Student: The target is a DNA binding HTH domain-containing protein.

Target sequence: MTQEMHVRASQLLPDAPAVAPGQVVPLLIGATVQEIERELVLQTLARCEGNRTHAARVLGVSVRTLRNKIRQYSADGAEVPAHH

Starting minibinder: MSEELIERMKEKLRKYSLEELKELREFSRKMSKHFYAQVLEAVEENGWDPSFEGTLFYRLASWFEALYEASEQVIKEKENA

The predicted pose of the binder on its target:
Amino acid sequence: MTQEMHVRASQLLPDAPAVAPGQVVPLLIGATVQEIERELVLQTLARCEGNRTHAARVLGVSVRTLRNKIRQYSADGAEVPAHH
Amino acid sequence: MSEELIERMKEKLRKYSLEELKELREFSRKMSKHFYAQVLEAVEENGWDPSFEGTLFYRLASWFEALYEASEQVIKEKENA
Repeated sequence: MTQEMHVRASQLLPDAPAVAPGQVVPLLIGATVQEIERELVLQTLARCEGNRTHAARVLGVSVRTLRNKIRQYSADGAEVPAHH
Repeated sequence: MSEELIERMKEKLRKYSLEELKELREFSRKMSKHFYAQVLEAVEENGWDPSFEGTLFYRLASWFEALYEASEQVIKEKENA
């Protein structure tokens, strides 16, 4: 079983001054902005139990923008959290 | 943007090479711009509200804006040394 270190949403949030730039930069340079965005959006949607309106509010984007992103992620083969 | 945050970032950044700092500066610029643009879309649709400052994309964009500035300042320090 191989498991690579991945950037987590909590590591990107400006609430933890203990996170060193050197630990963040190597992980992020290997990923595109779009890949990072997708992970953040999907993790937020999962935490909101699939509630798009709530997730959009947490993310700070419009519901229309979030729906467009979800549509694109699904087209790219991502598993999108279902609404409970 | 908090000068305290920028100074703490600079402190940690000084140990990195000039090349690493230039990559970080560019990445920080891209991240900040990308997430601010999406917050701006929401503001254009719904109007500004102070709660935007607590949202994930706004905080992330703001954090990377600070990292861009800190990287820029350390780069200038190293190039002028």

All structures and binding outcomes here come from computation, not measurement.

What does the binder mutation E41R do in the first trial?

Tutor: The modelled interaction gets weaker. E41, in helix 2, hydrogen-bonds to target T65, and with arginine there the binder has no reliable placement. The reversed charge or longer side chain may be responsible. The starting design remains the baseline.

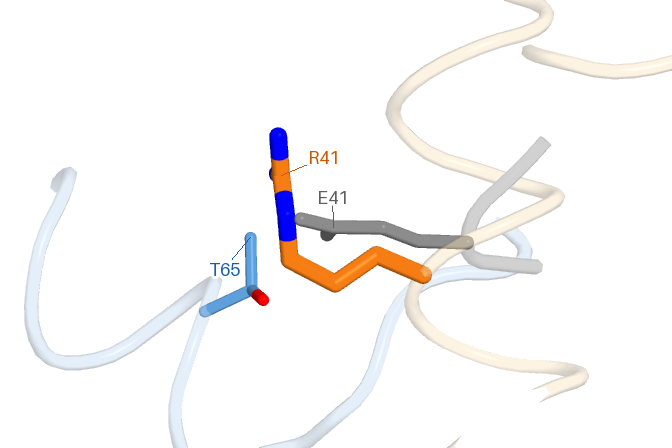
E41R beside target T65, with the old side chain gray, the new one orange and target residues blue. Only one of the repeated predictions is pictured each time, with dashes for its possible hydrogen bonds; only those that persist from model to model count as bonds in the text.

Student: What about F35Y, in the same helix?

Tutor: Predicted binding is about the same, so the baseline stays. Tyrosine keeps the packing against target E37, hydrogen-bonds to it and reaches V33. But the binder shifts: its F57 gains contacts while its F27 and M31 leave target I36, so gains and losses may cancel.

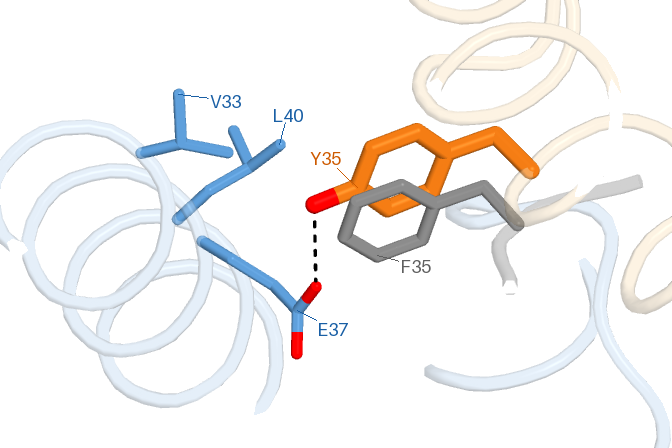
F35Y with target V33, E37 and L40.

Student: How does L13F+H34E+Q38K fare?

Tutor: It is computed to be unfavorable, with no dependable pose. In the baseline, L13 in helix 1 rests on target P21, H34 hydrogen-bonds to target E37, and Q38 to E37 and K69. The new side chains could face like charges, though no mutation is isolated.

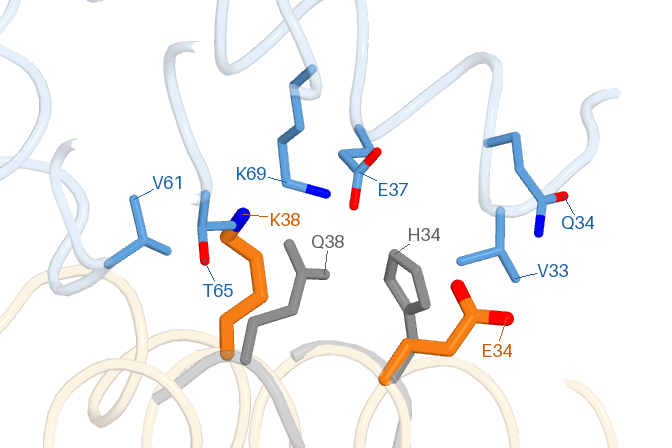
Q38K and H34E laid onto the earlier pose, near target V33, E37 and K69.

Student: And Q38V+E45Q+L56R?

Tutor: The modelled interaction weakens, and the docking becomes uncertain. Valine cannot make Q38's side-chain hydrogen bonds, E45Q alters the partner of target S62, and L56R puts a charge where helix 4 meets target L13, L40 and L59. Any of these could contribute.

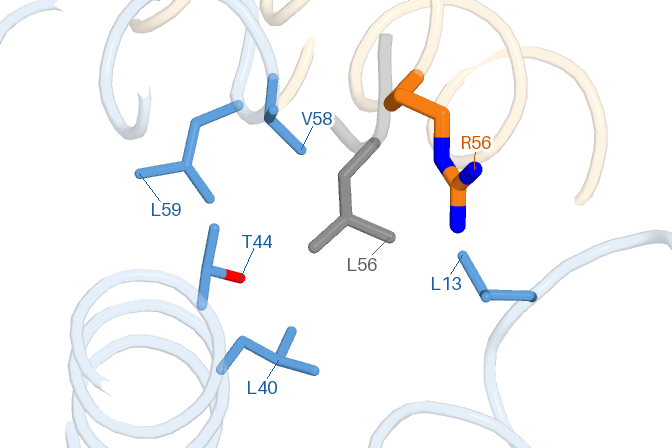
L56R laid onto the earlier pose, near target L13, L40 and L59.

Student: What happens with F27Y, in helix 2?

Tutor: The modelled interaction is essentially unchanged, and the mutation is not kept. F27 lies against target L28 and I36, whereas tyrosine only grazes I29, A31 and I36 in a shifted pose. The original ring packing seems dispensable.

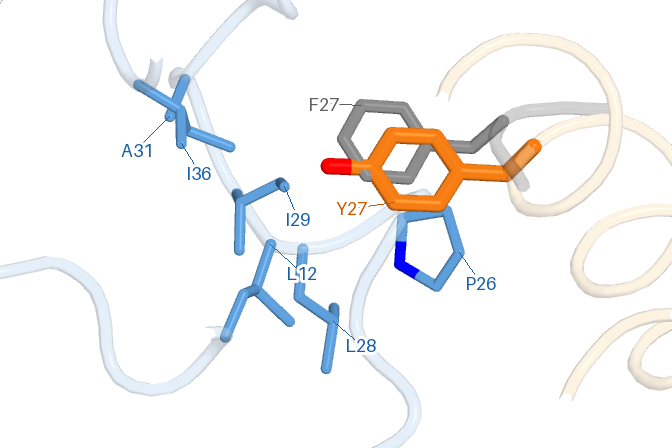
F27Y with target L28, I29, A31 and I36.

Student: What does R8E do in helix 1?

Tutor: The modelled interaction gets far stronger, making this the new baseline. Neither side chain holds a steady contact with the target, so contacts don't explain it. Longer-range electrostatics or an effect on the binder's own helix is possible.

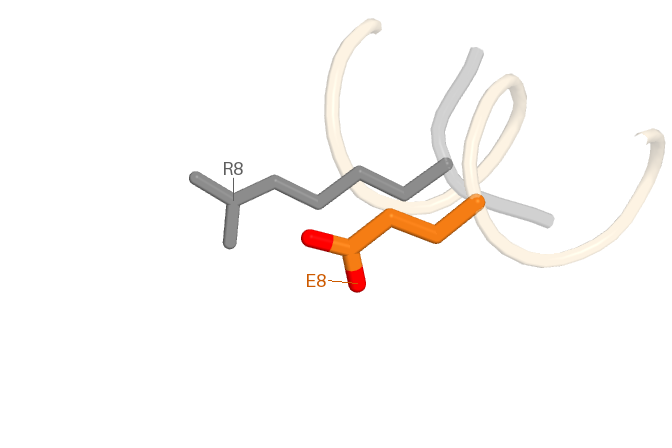
R8E, with no target residue close enough to be drawn.

Student: With E8 carried forward, how does F57Y do?

Tutor: It is computed to be unfavorable. F57, in helix 4, nestles against target V41, L59 and V61. Tyrosine trades V41 for L40 and hydrogen-bonds to target E37, while binder Q38 loses its own bond to E37. The hydroxyl may be competing for that partner.

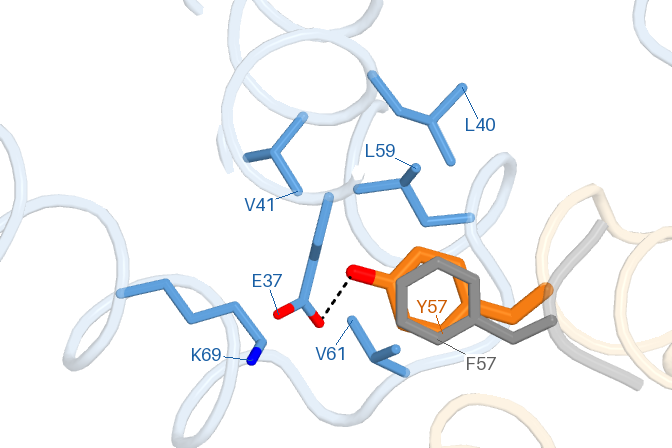
F57Y with target E37, L40, V41, L59 and V61.

Student: And L60A, a turn further along?

Tutor: The modelled interaction gets weaker. L60 leans on target L12, while alanine only brushes target L13. Contacts appear elsewhere, but apparently don't replace the lost hydrophobic bulk.

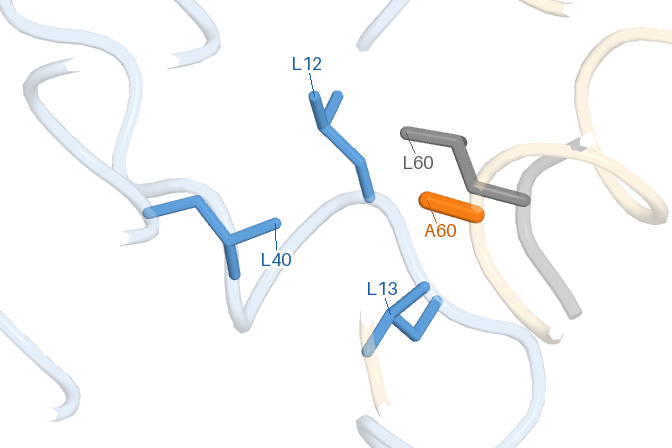
L60A with target L12, L13 and L40.

Student: What comes of the trial with M31V+Q38H+F57M?

Tutor: It is computed to be strongly unfavorable. Histidine preserves the hydrogen bonds to target E37 and K69, but valine scarcely reaches target V33 and I36, which M31 covers, and M57 loses target V41. Thinner hydrophobic packing is a plausible cause, though the mutations can't be separated.

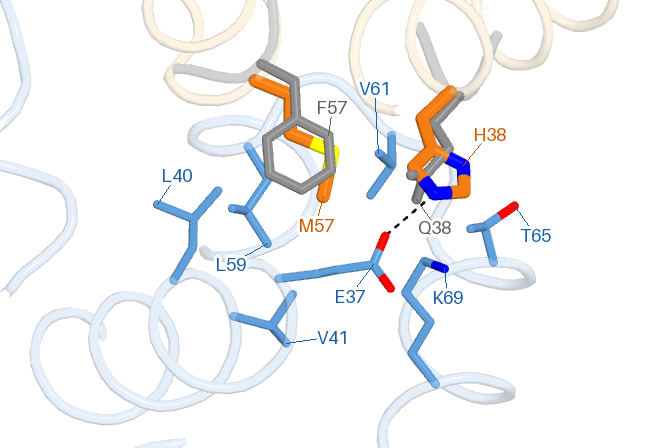
F57M and Q38H with target E37, V41, L59, V61 and K69.

Student: How about S62R, in the binder's helix 4?

Tutor: Predicted binding weakens. Neither residue consistently touches the target, but binder T55 loses target L59 and binder L60 loses target L12, suggesting an indirect disturbance.

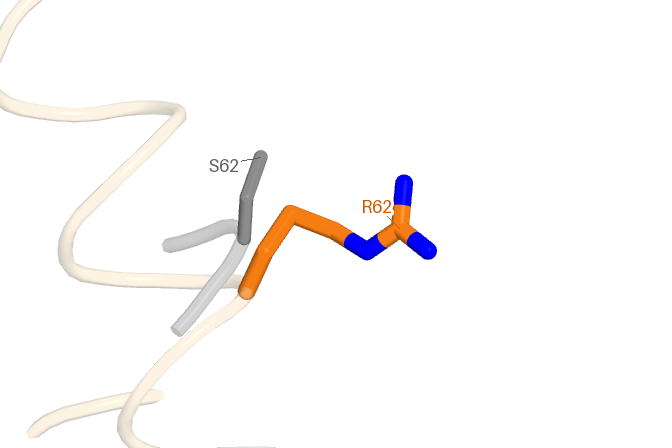
S62R, with no target residue near enough to be drawn.

Student: And R59Y, in that helix too?

Tutor: This mutation is computed to be unfavorable. In the baseline R59 only skims target D15, and tyrosine finds no lasting partner. A loose attraction to the aspartate may be lost, but the contacts say little.

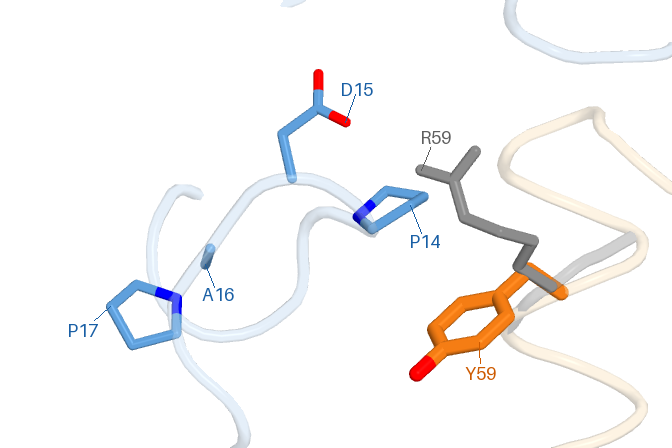
R59Y with target P14, D15, A16 and P17.

Student: What does F57W+R59N+W63P give?

Tutor: A far weaker modelled interaction, with no trustworthy pose. Tryptophan may crowd F57's site, asparagine removes the charge near target D15, and proline may distort helix 4 where W63 brushes target L12. Their individual shares are unknown.

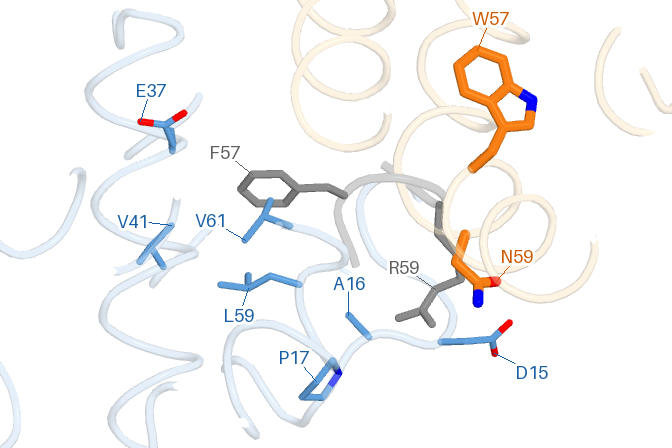
F57W and R59N laid onto the earlier pose, near target D15, V41, L59 and V61.

Student: And F35K+Q38Y+R59D?

Tutor: The combination is computed to be highly unfavorable, and no clear binding mode emerges. Binder F35 and Q38 both engage target E37, so replacing them may disrupt that patch, while the new aspartate could repel target D15.

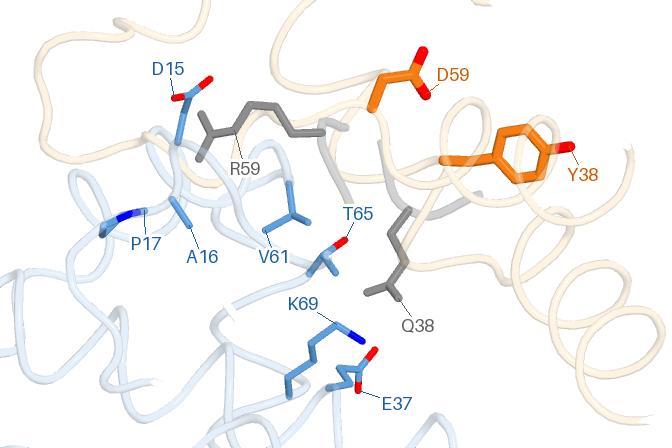
Q38Y and R59D laid onto the earlier pose, near target D15, E37 and K69.

Student: What about F57V alone?

Tutor: The modelled interaction gets much weaker, and the binder can't be placed with confidence. Short, branched valine probably cannot span target V41, L59 and V61. Taken with the tyrosine trial, this suggests a site suited to phenylalanine's size and nonpolar ring.

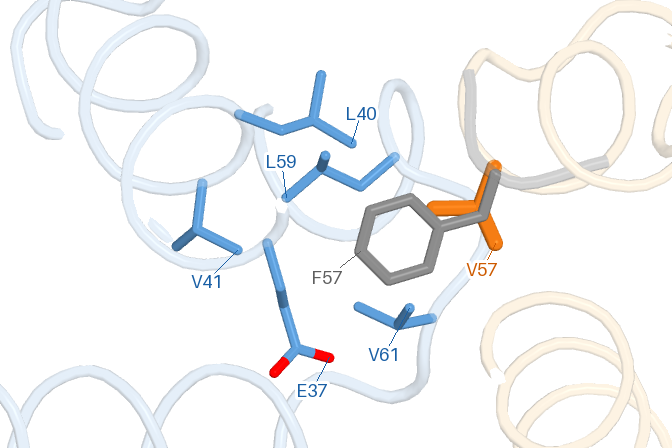
F57V with target V41, L59 and V61.

Student: How does K12Y in helix 1 fare?

Tutor: The modelled interaction gets stronger, and Y12 joins E8 in the baseline. Lysine has no stable contact, whereas tyrosine lies across target P21, G22 and V25, plausibly burying more nonpolar surface. Binder E8 now meets P21 too.

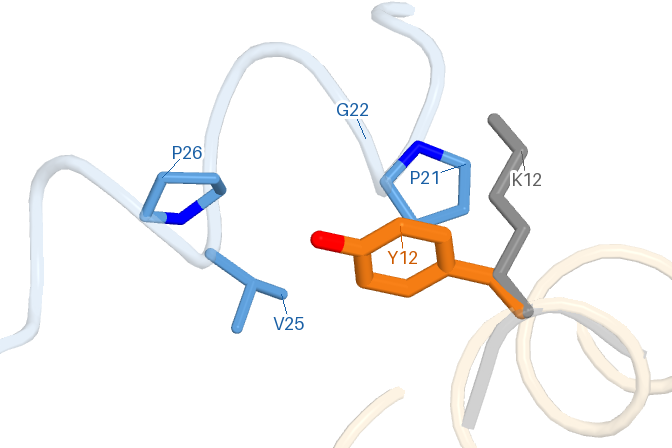
K12Y, with the old binder laid onto the new pose, near target P21, G22 and V25.

Student: What does R59S do to that baseline?

Tutor: It weakens the modelled interaction, even though binder E45 gains a hydrogen bond to target S62. Neither arginine nor serine touches the target steadily here, so the contacts leave this unexplained.

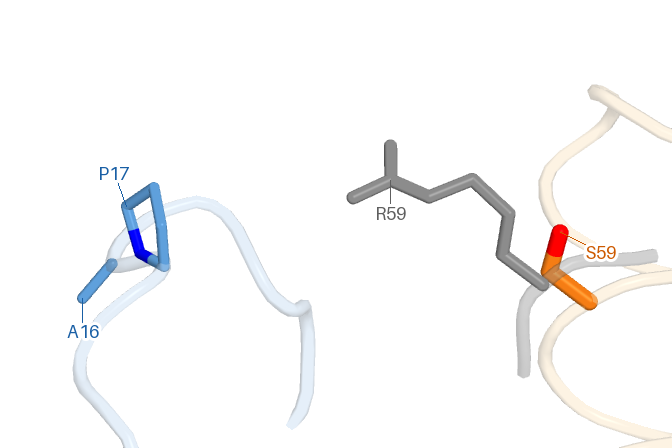
R59S with target A16 and P17.

Student: And M9Q+Y12E+F27L?

Tutor: That is computed to be favorable, and all three enter the baseline. Q9 keeps the contact with target P21, and E12 those with P21, G22 and V25. L27 retains target L28, T32 and V33 but gives up I36. Binder Y16 gains target I29, and binder L24 gains L28 and I29. The smaller leucine may let them settle closer, but credit belongs to the set.

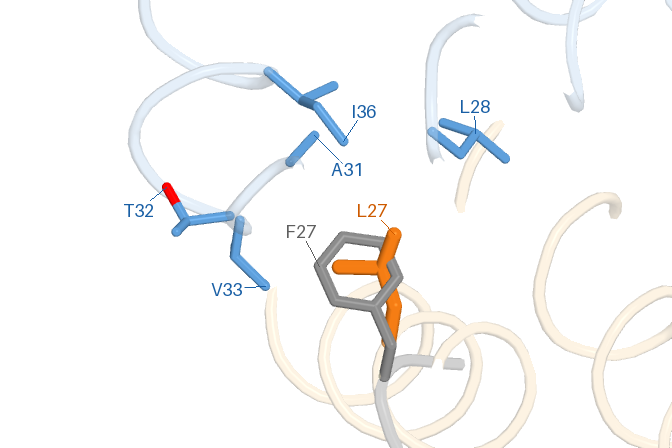
F27L with target L28, T32, V33 and I36.

Student: What happens with E12K, which restores the original residue?

Tutor: The modelled interaction gets weaker, so E12 stays. Glutamate sits against target P21, G22 and V25, while lysine only grazes A20 and G22, and binder E8, Y16 and L24 lose contacts. Since tyrosine also outperforms lysine, covering this patch or avoiding positive charge may matter more than being acidic.

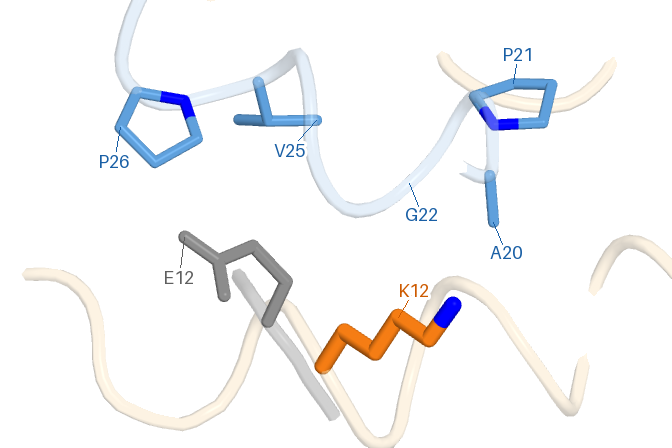
E12K with target A20, P21, G22 and V25.

Student: Which design is best overall?

Tutor: The one carrying R8E+M9Q+K12E+F27L, with a confidently predicted interface and a far stronger modelled interaction than the start.

Final sequence: MSEELIEEQKEELRKYSLEELKELRELSRKMSKHFYAQVLEAVEENGWDPSFEGTLFYRLASWFEALYEASEQVIKEKENA

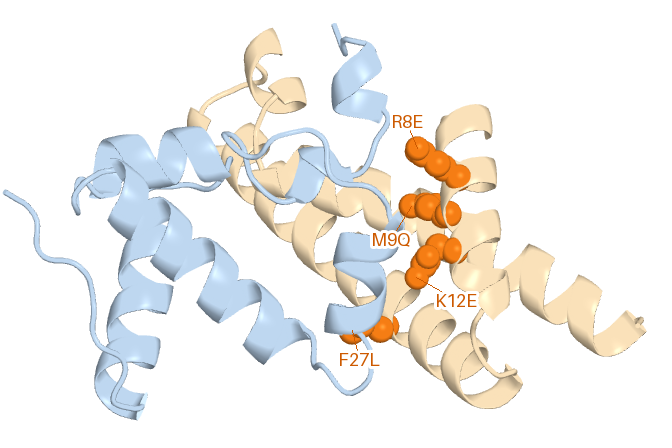
The final complex, with the target pale blue, the binder pale orange and side chains that differ from the start as orange spheres.

Student: So what does this target want from a binder?

Tutor: The predictions favor a hydrophobic anchor on helix 4: F57 against target V41, L59 and V61, flanked by binder leucines 56 and 60. The backbones of L56 and F57 also hydrogen-bond to target V58 and L59.

On helix 2, they favor nonpolar L24, L27 and M31 along the target surface from V25 to I36, followed by polar partners: H34 and Q38 for target E37, Q38 also for K69, and glutamates 41 and 45 for salt bridges to target R64. On helix 1, they favor glutamate over arginine at position 8, and glutamate or tyrosine at 12 to cover target P21, G22 and V25.

They argue against replacing binder F57, shrinking L60, or placing positive charge at binder positions 8, 12, 41 or 62. That is no general rule on charge, since they also favor keeping R59 despite its scant contact.